# Designing a minibinder for GSU0171

An arginine stands on a helix of the target, the bacterial UPF0178 protein GSU0171, with another arginine one turn away on either side.

Target sequence: MKIWIDADACPRAVKEILFRASTRLRVPLCLVANRSLAKHAGPLVESVVVADGFDVADDYIAEHAAPTDLVVTADVPLAARIVAKGGVALDPRGELYSEESIGERLAMRDLLSELRDTGMIQGGGPAPFSMSDRNRFASALDSLLHRMLRR

Starting minibinder, 85 residues: SEEFDRLLNEVYDRFFDVYDRGESLEYVREFLKEELRKLGLEELEEFREEVRELLAEATSIYNIRAFGFFLEVAEEVIEEKRRAQ

That arginine is target R20, between R12 and R24 and nearer the latter. Every structure and outcome here is computed, and none is measured. From here on, target residues are marked as such, and all others belong to the binder. Each variant is built on and compared with the working design, the best so far.

## Variant 1

Q: The starting design has no reliable pose, so its N9, S60 and Y62 have no assignable contacts. What does N9E+S60F+Y62D do to binding?

A: It greatly strengthens predicted binding and becomes the working design. F60 lies against target I17, R20, A21, R24, A138 and D142, spanning two helices. E9 forms a salt bridge with target R134, while D62 forms one with target R24 and touches target R20. Ring burial and charge pairing probably help, though their shares cannot be separated.

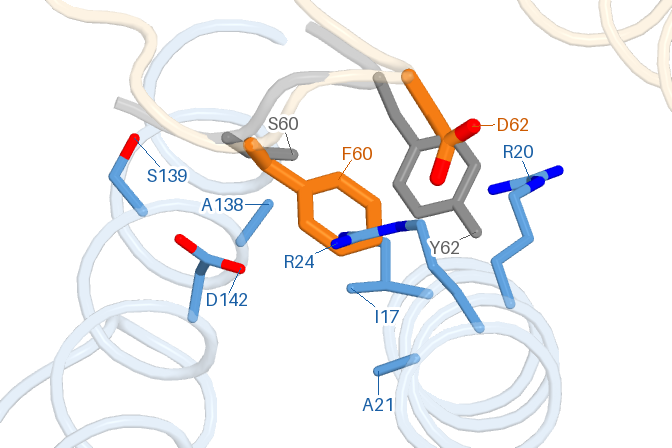
S60F+Y62D, with old side chains gray, new ones orange, and target residues, including I17, R20, R24 and A138, blue. These views use one predicted model apiece and draw its polar contacts as dashes; the text goes by what most predictions agree on, which may be fewer bonds.

## Variant 2

Q: A58 grazes target N135 and S139, T59 hydrogen-bonds to target S139, and F60 sits between the target helices. Would A58Y+T59Y+F60Y make binding worse or better?

A: Far worse, by prediction. No dependable pose emerges. Three consecutive tyrosines may crowd a loop that lies close to the target.

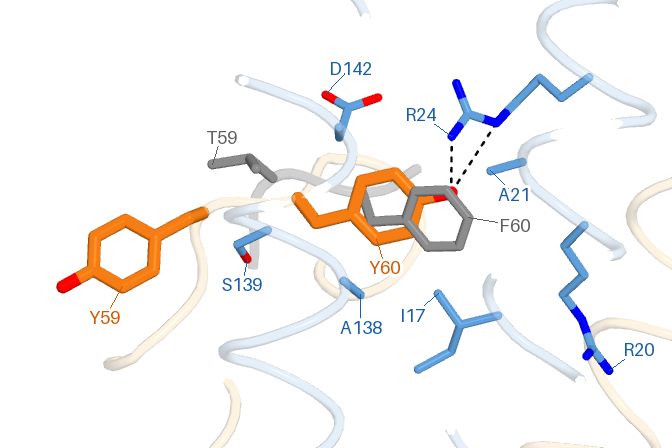
T59Y+F60Y near target R20, A138, S139 and D142.

## Variant 3

Q: F16, in the binder's first helix, leans on target R20, and loop residue D20 forms a salt bridge with that arginine. Is binding enhanced by F16A+D20N?

A: No, predicted binding is greatly diminished. The pose becomes uncertain, perhaps because the arginine loses both a packing surface and an opposite charge.

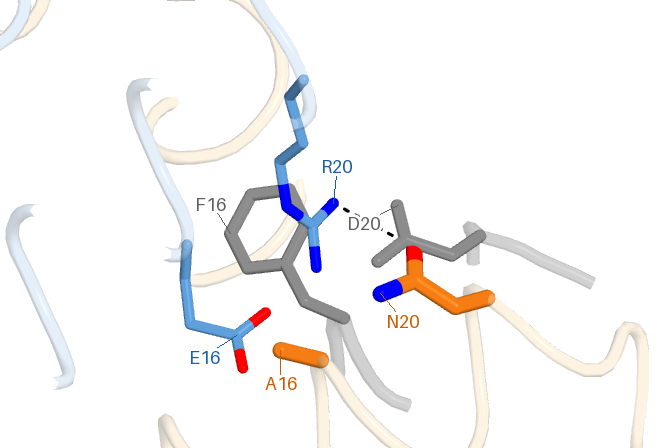
F16A+D20N beside target E16 and R20.

## Variant 4

Q: F16 and F60 both touch target R20, with F60 reaching across both helices. Does F16M+F60H bind more tightly or more loosely than the working design?

A: More loosely, as modelled. M16 still meets target R20, but H60 keeps only target A138 and D142. D20 gains a salt bridge with target R24, while L8, E57 and I61 lose contacts with target M131, S139 and R24, respectively. The smaller, more polar histidine seems unable to span the groove.

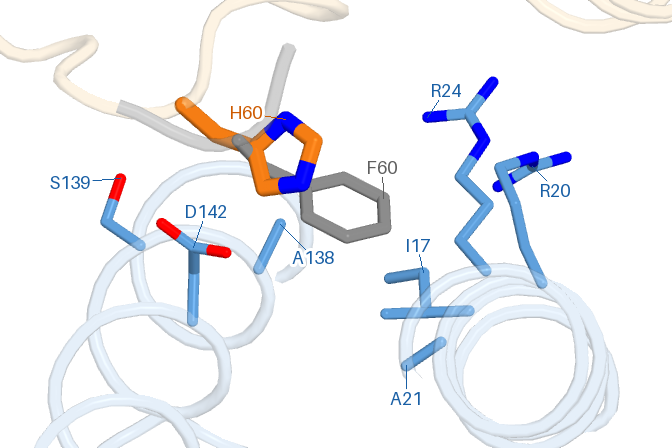
F60H among target I17, R20, R24, A138 and D142.

## Variant 5

Q: E9 and D62 pair with target R134 and R24, respectively, and F60 fills the groove. What is the binding consequence of E9F+F60S+D62Y?

A: Sharply reduced predicted binding. The binder cannot be placed reliably, which fits the removal of both acids and the ring at position 60.

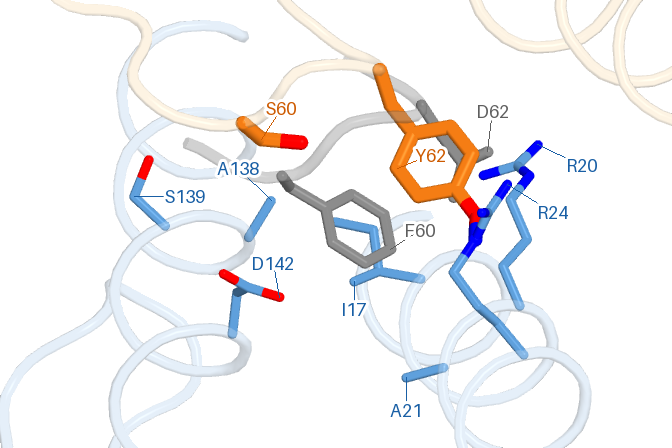
F60S+D62Y near target R20, R24 and A138.

## Variant 6

Q: D13, in the first helix, forms salt bridges with target R12 and R134 but lies near the like-charged target E16. D20 and F60 both contact target R20. After D13E+D20W+F60L, does the binder attach better?

A: No, it is predicted to attach far less well. Its position is unresolved. Tryptophan cannot replace a salt bridge, and leucine may fit the groove less well than a flat ring.

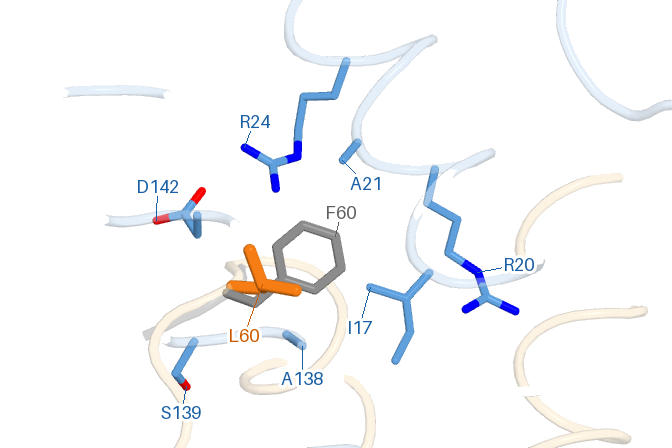
F60L, laid onto the earlier pose, among target I17, R20, A21 and A138.

## Variant 7

Q: Neither F15 in the first helix nor V18 in the following loop has a lasting target contact. What does F15L+V18P do to binding?

A: It greatly weakens predicted binding. No trustworthy pose remains, and the old contacts do not explain why. An effect on the binder's own fold is possible.

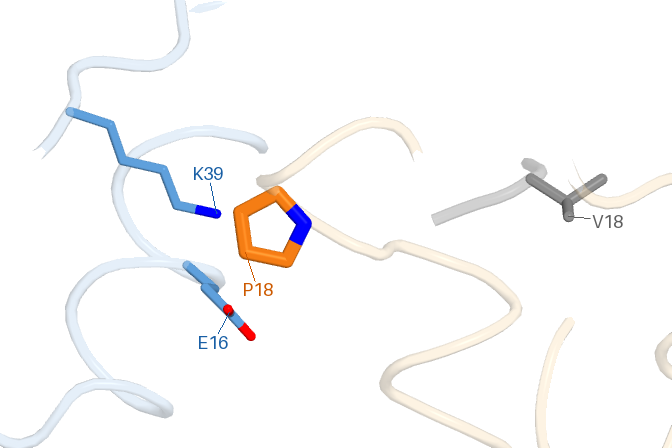
V18P, laid onto the earlier pose, near target E16 and K39.

## Variant 8

Q: F16 touches target R20, F60 spans the groove, and R65 in the fourth helix has no regular target partner. Would F16M+F60Y+R65H make binding worse or better?

A: Much worse, in the model. M16 retains target R20, and H65 remains without a partner. Y60 reaches only target A138 and D142, and I61 loses target R24. Tyrosine's extra hydroxyl may keep the ring from seating fully.

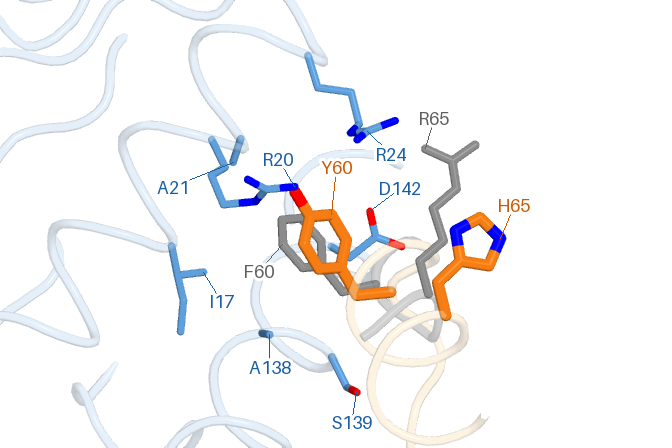
F60Y+R65H with target R20, R24, A138 and D142.

## Variant 9

Q: L54, in the third helix, rests against target M131, S132 and N135, with a backbone hydrogen bond to the last. F60 occupies the groove. Is binding enhanced by L54V+F60R?

A: No, computed binding falls steeply. The pose is unsettled. Valine has a shorter reach, and R60 would probably be repelled by target R20 and R24.

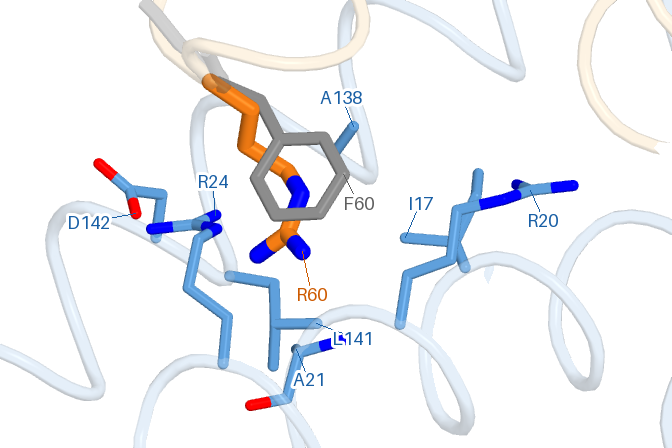
F60R, laid onto the earlier pose, near target R20, R24, L141 and D142.

## Variant 10

Q: E9 presses against and pairs with target R134, E57 has a backbone hydrogen bond to target S139, and F60 bridges the helices. Does E9D+E57Q+F60S bind more tightly or more loosely?

A: Far more loosely, by prediction. D9 keeps the salt bridge but not the packing, Q57 only brushes target S132, N135 and S139, and S60 touches target A138 alone. The largely emptied groove is a likely contributor.

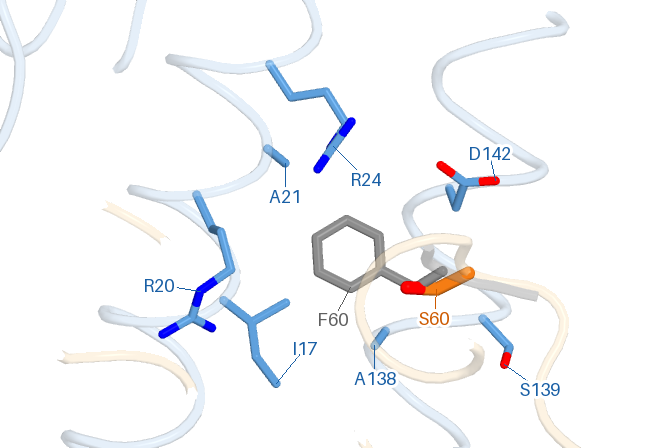
F60S among target I17, R20, R24 and A138.

## Variant 11

Q: D13 pairs with target R12 and R134, while F60 lies in the groove. What is the binding consequence of D13E+F60S?

A: Greatly reduced binding is predicted. E13 pairs only with target R12, and S60 again meets only target A138. L8 loses target M131, and E57 loses its bond to target S139. Serine again looks too small, though it is not changed in isolation.

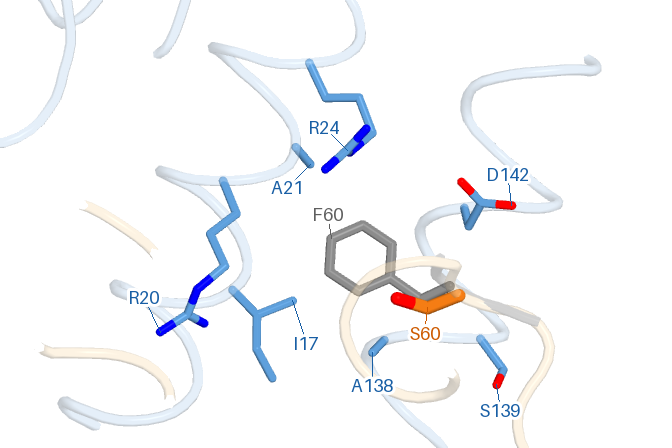
F60S with target A21, A138, S139 and D142.

## Variant 12

Q: L54 touches target M131, S132 and N135, while T59 and N63 hydrogen-bond to target S139 and N135, respectively. After L54R+T59K+N63E, does the binder attach better?

A: No, it is expected to attach much less well. No clear pose is found. Long charged side chains may suit this closely fitted, neutral patch poorly.

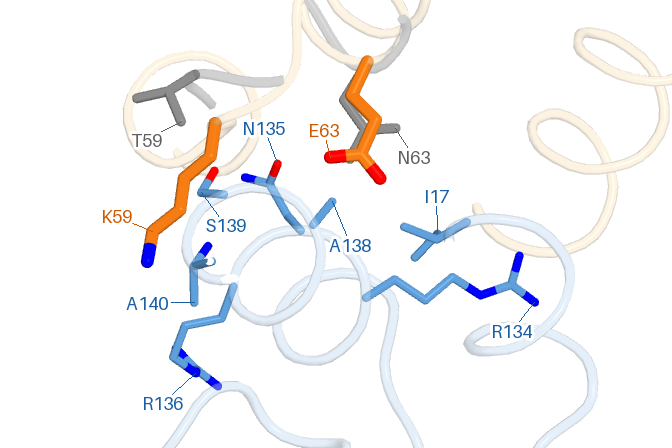
T59K+N63E, laid onto the earlier pose, near target R134, N135 and S139.

## Variant 13

Q: Y12 rests on target M131, F16 on target R20, and F67, in the fourth helix, on target M131 and N135. What does Y12W+F16W+F67W do to binding?

A: It severely weakens predicted binding. The arrangement of the complex becomes doubtful. All three positions stay aromatic, so excess bulk is a plausible cause.

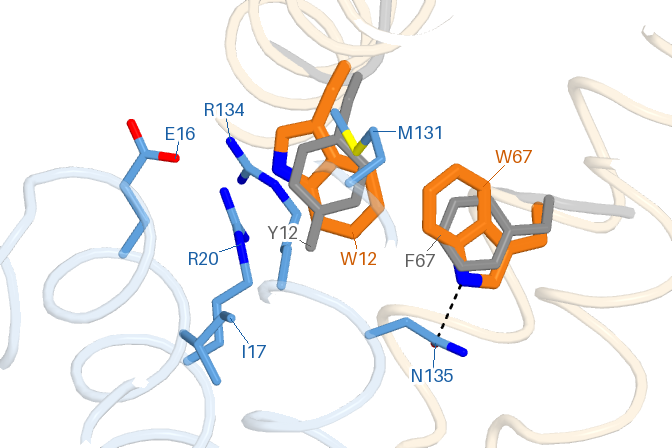
Y12W+F67W near target M131, R134 and N135.

## Variant 14

Q: D13 pairs with target R12 and R134, A58 skims target N135 and S139, and F67 touches target M131 and N135. Would D13H+A58T+F67Y make binding worse or better?

A: Far worse, as computed. H13, T58 and Y67 gain hydrogen bonds to target E16, S139 and N135, respectively, and D5 reaches target M131. However, both salt bridges at position 13 disappear, and L54 loses target S132. The new bonds may bring little net benefit, since polar groups must shed water to form them.

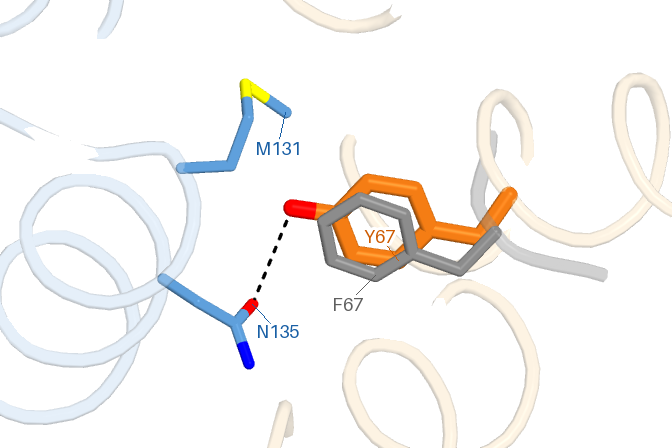
F67Y beside target M131 and N135.

## Variant 15

Q: E57 has a backbone hydrogen bond to target S139, F60 fills the groove, and D62 pairs with target R24. Is binding enhanced by E57Q+F60S+D62Y?

A: No, predicted binding is much diminished. With positions 60 and 62 back to their starting residues, the pose is again unreliable, suggesting that E9 cannot compensate.

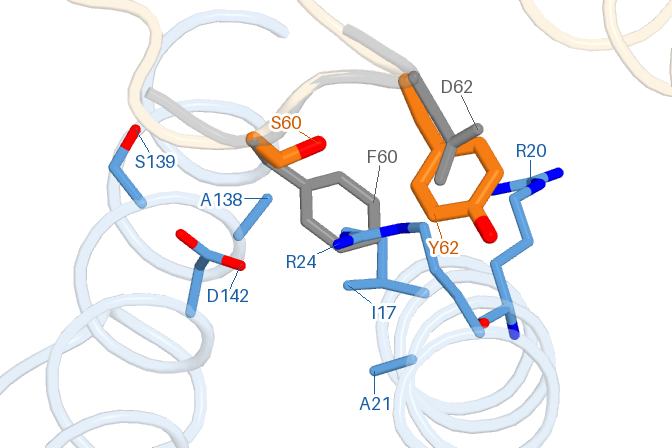
F60S+D62Y, laid onto the earlier pose, near target R20, R24 and A138.

## Variant 16

Q: F16 leans on target R20, and F70 in the fourth helix makes no consistent target contact. Does F16M+F70I bind more tightly or more loosely?

A: More tightly, by prediction, and it becomes the working design. M16 keeps target R20, I70 still has no partner, and D5 gains target S130. These contacts explain little. F16M also appears in variants 4 and 8, where replacing F60 may mask a benefit, but F70I could equally be responsible here.

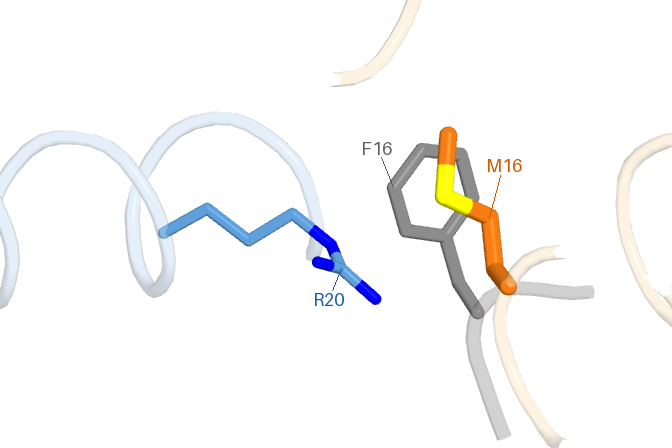
F16M beside target R20.

## Variant 17

Q: Loop residues V18 and R21, like V73 in the fourth helix, lack lasting target contacts. What is the binding consequence of V18P+R21E+V73I?

A: Enhanced predicted binding, and all three substitutions carry forward. P18 settles against target F19 and A41, while E21 and I73 find no regular partner. E9 now packs against target M131 and D13 against target R12 and E16. E9 and D20 lose their salt bridges, and D5 leaves target S130. Proline may shape the loop to reach a new patch, but V18P also occurs in the much poorer variant 7, so any benefit seems to depend on the accompanying substitutions.

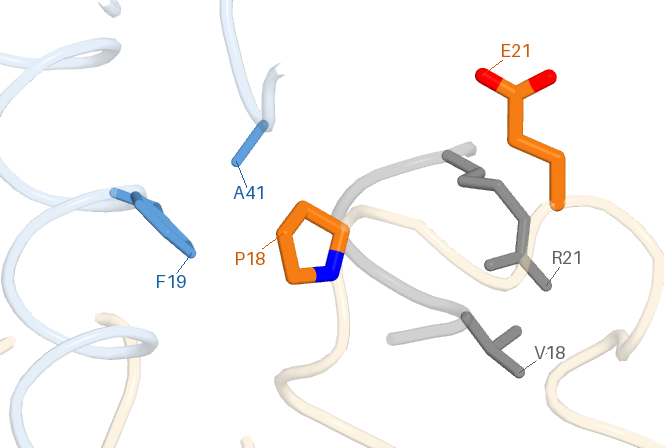
V18P+R21E with target F19 and A41, the old binder laid onto the new pose.

## Variant 18

Q: E9 touches target M131, D13 lies against target R12 and E16, and P18 meets target F19 and A41. After E9R+D13K+P18Y, does the binder attach better?

A: No, it is predicted to attach far less well. No convincing pose survives. The new positive charges may be repelled by target R12 and R134, and tyrosine may disturb the loop.

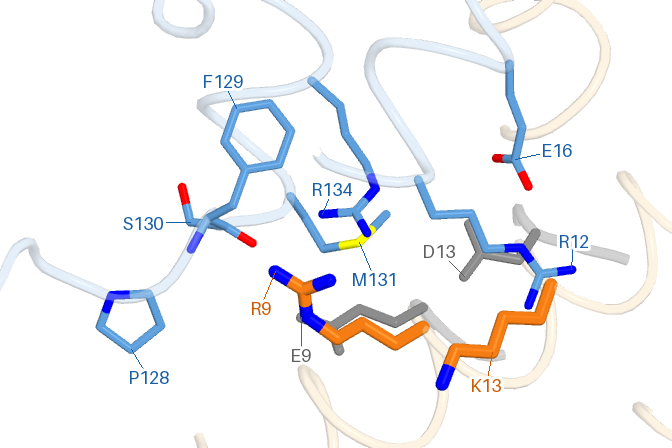
E9R+D13K, laid onto the earlier pose, near target R12, E16, M131 and R134.

## The final design

Variant 17 is the best overall, with predicted binding far better than at the start and a confidently modelled interface. It carries N9E+F16M+V18P+R21E+S60F+Y62D+F70I+V73I.

Final sequence: SEEFDRLLEEVYDRFMDPYDEGESLEYVREFLKEELRKLGLEELEEFREEVRELLAEATFIDNIRAFGFILEIAEEVIEEKRRAQ

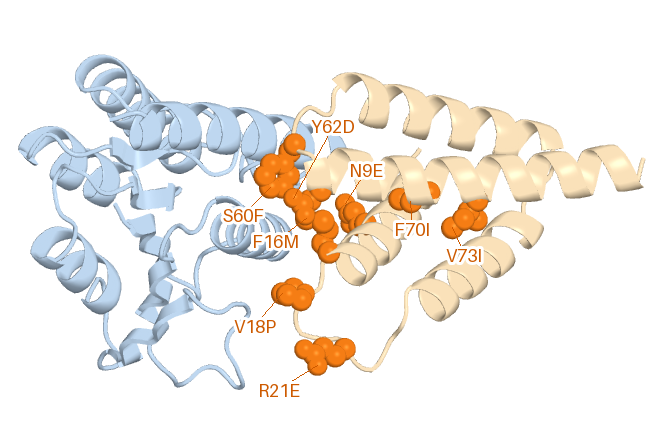
The final complex, with the target pale blue, the binder pale orange, and side chains that differ from the start as orange spheres.

## What this target wants

The predictions favor phenylalanine at position 60, spanning the groove from target I17, R20, A21 and R24 to target A138 and D142. Every variant that replaces it fares worse, although each also changes something else. Nearby, they favor an acid at 62, pairing with target R20 and R24, and compact polar residues, T59 and N63, bonding to target S139 and N135.

Around target M131, the favored design packs L8, Y12, L54 and F67, and keeps acids at 9 and 13 near the target's arginines. Flexible, nonpolar M16 lies against target E16 and I17, while P18 and Y19 extend the interface to target F19, K39, H40 and A41.

The predictions disfavor combinations that put positive charge at 9, 13 or 60, long charged residues at 54, 59 and 63, or tryptophans at 12, 16 and 67. Extra hydrogen bonds do not guarantee better predicted binding, and positions without target contacts are not automatically safe to change.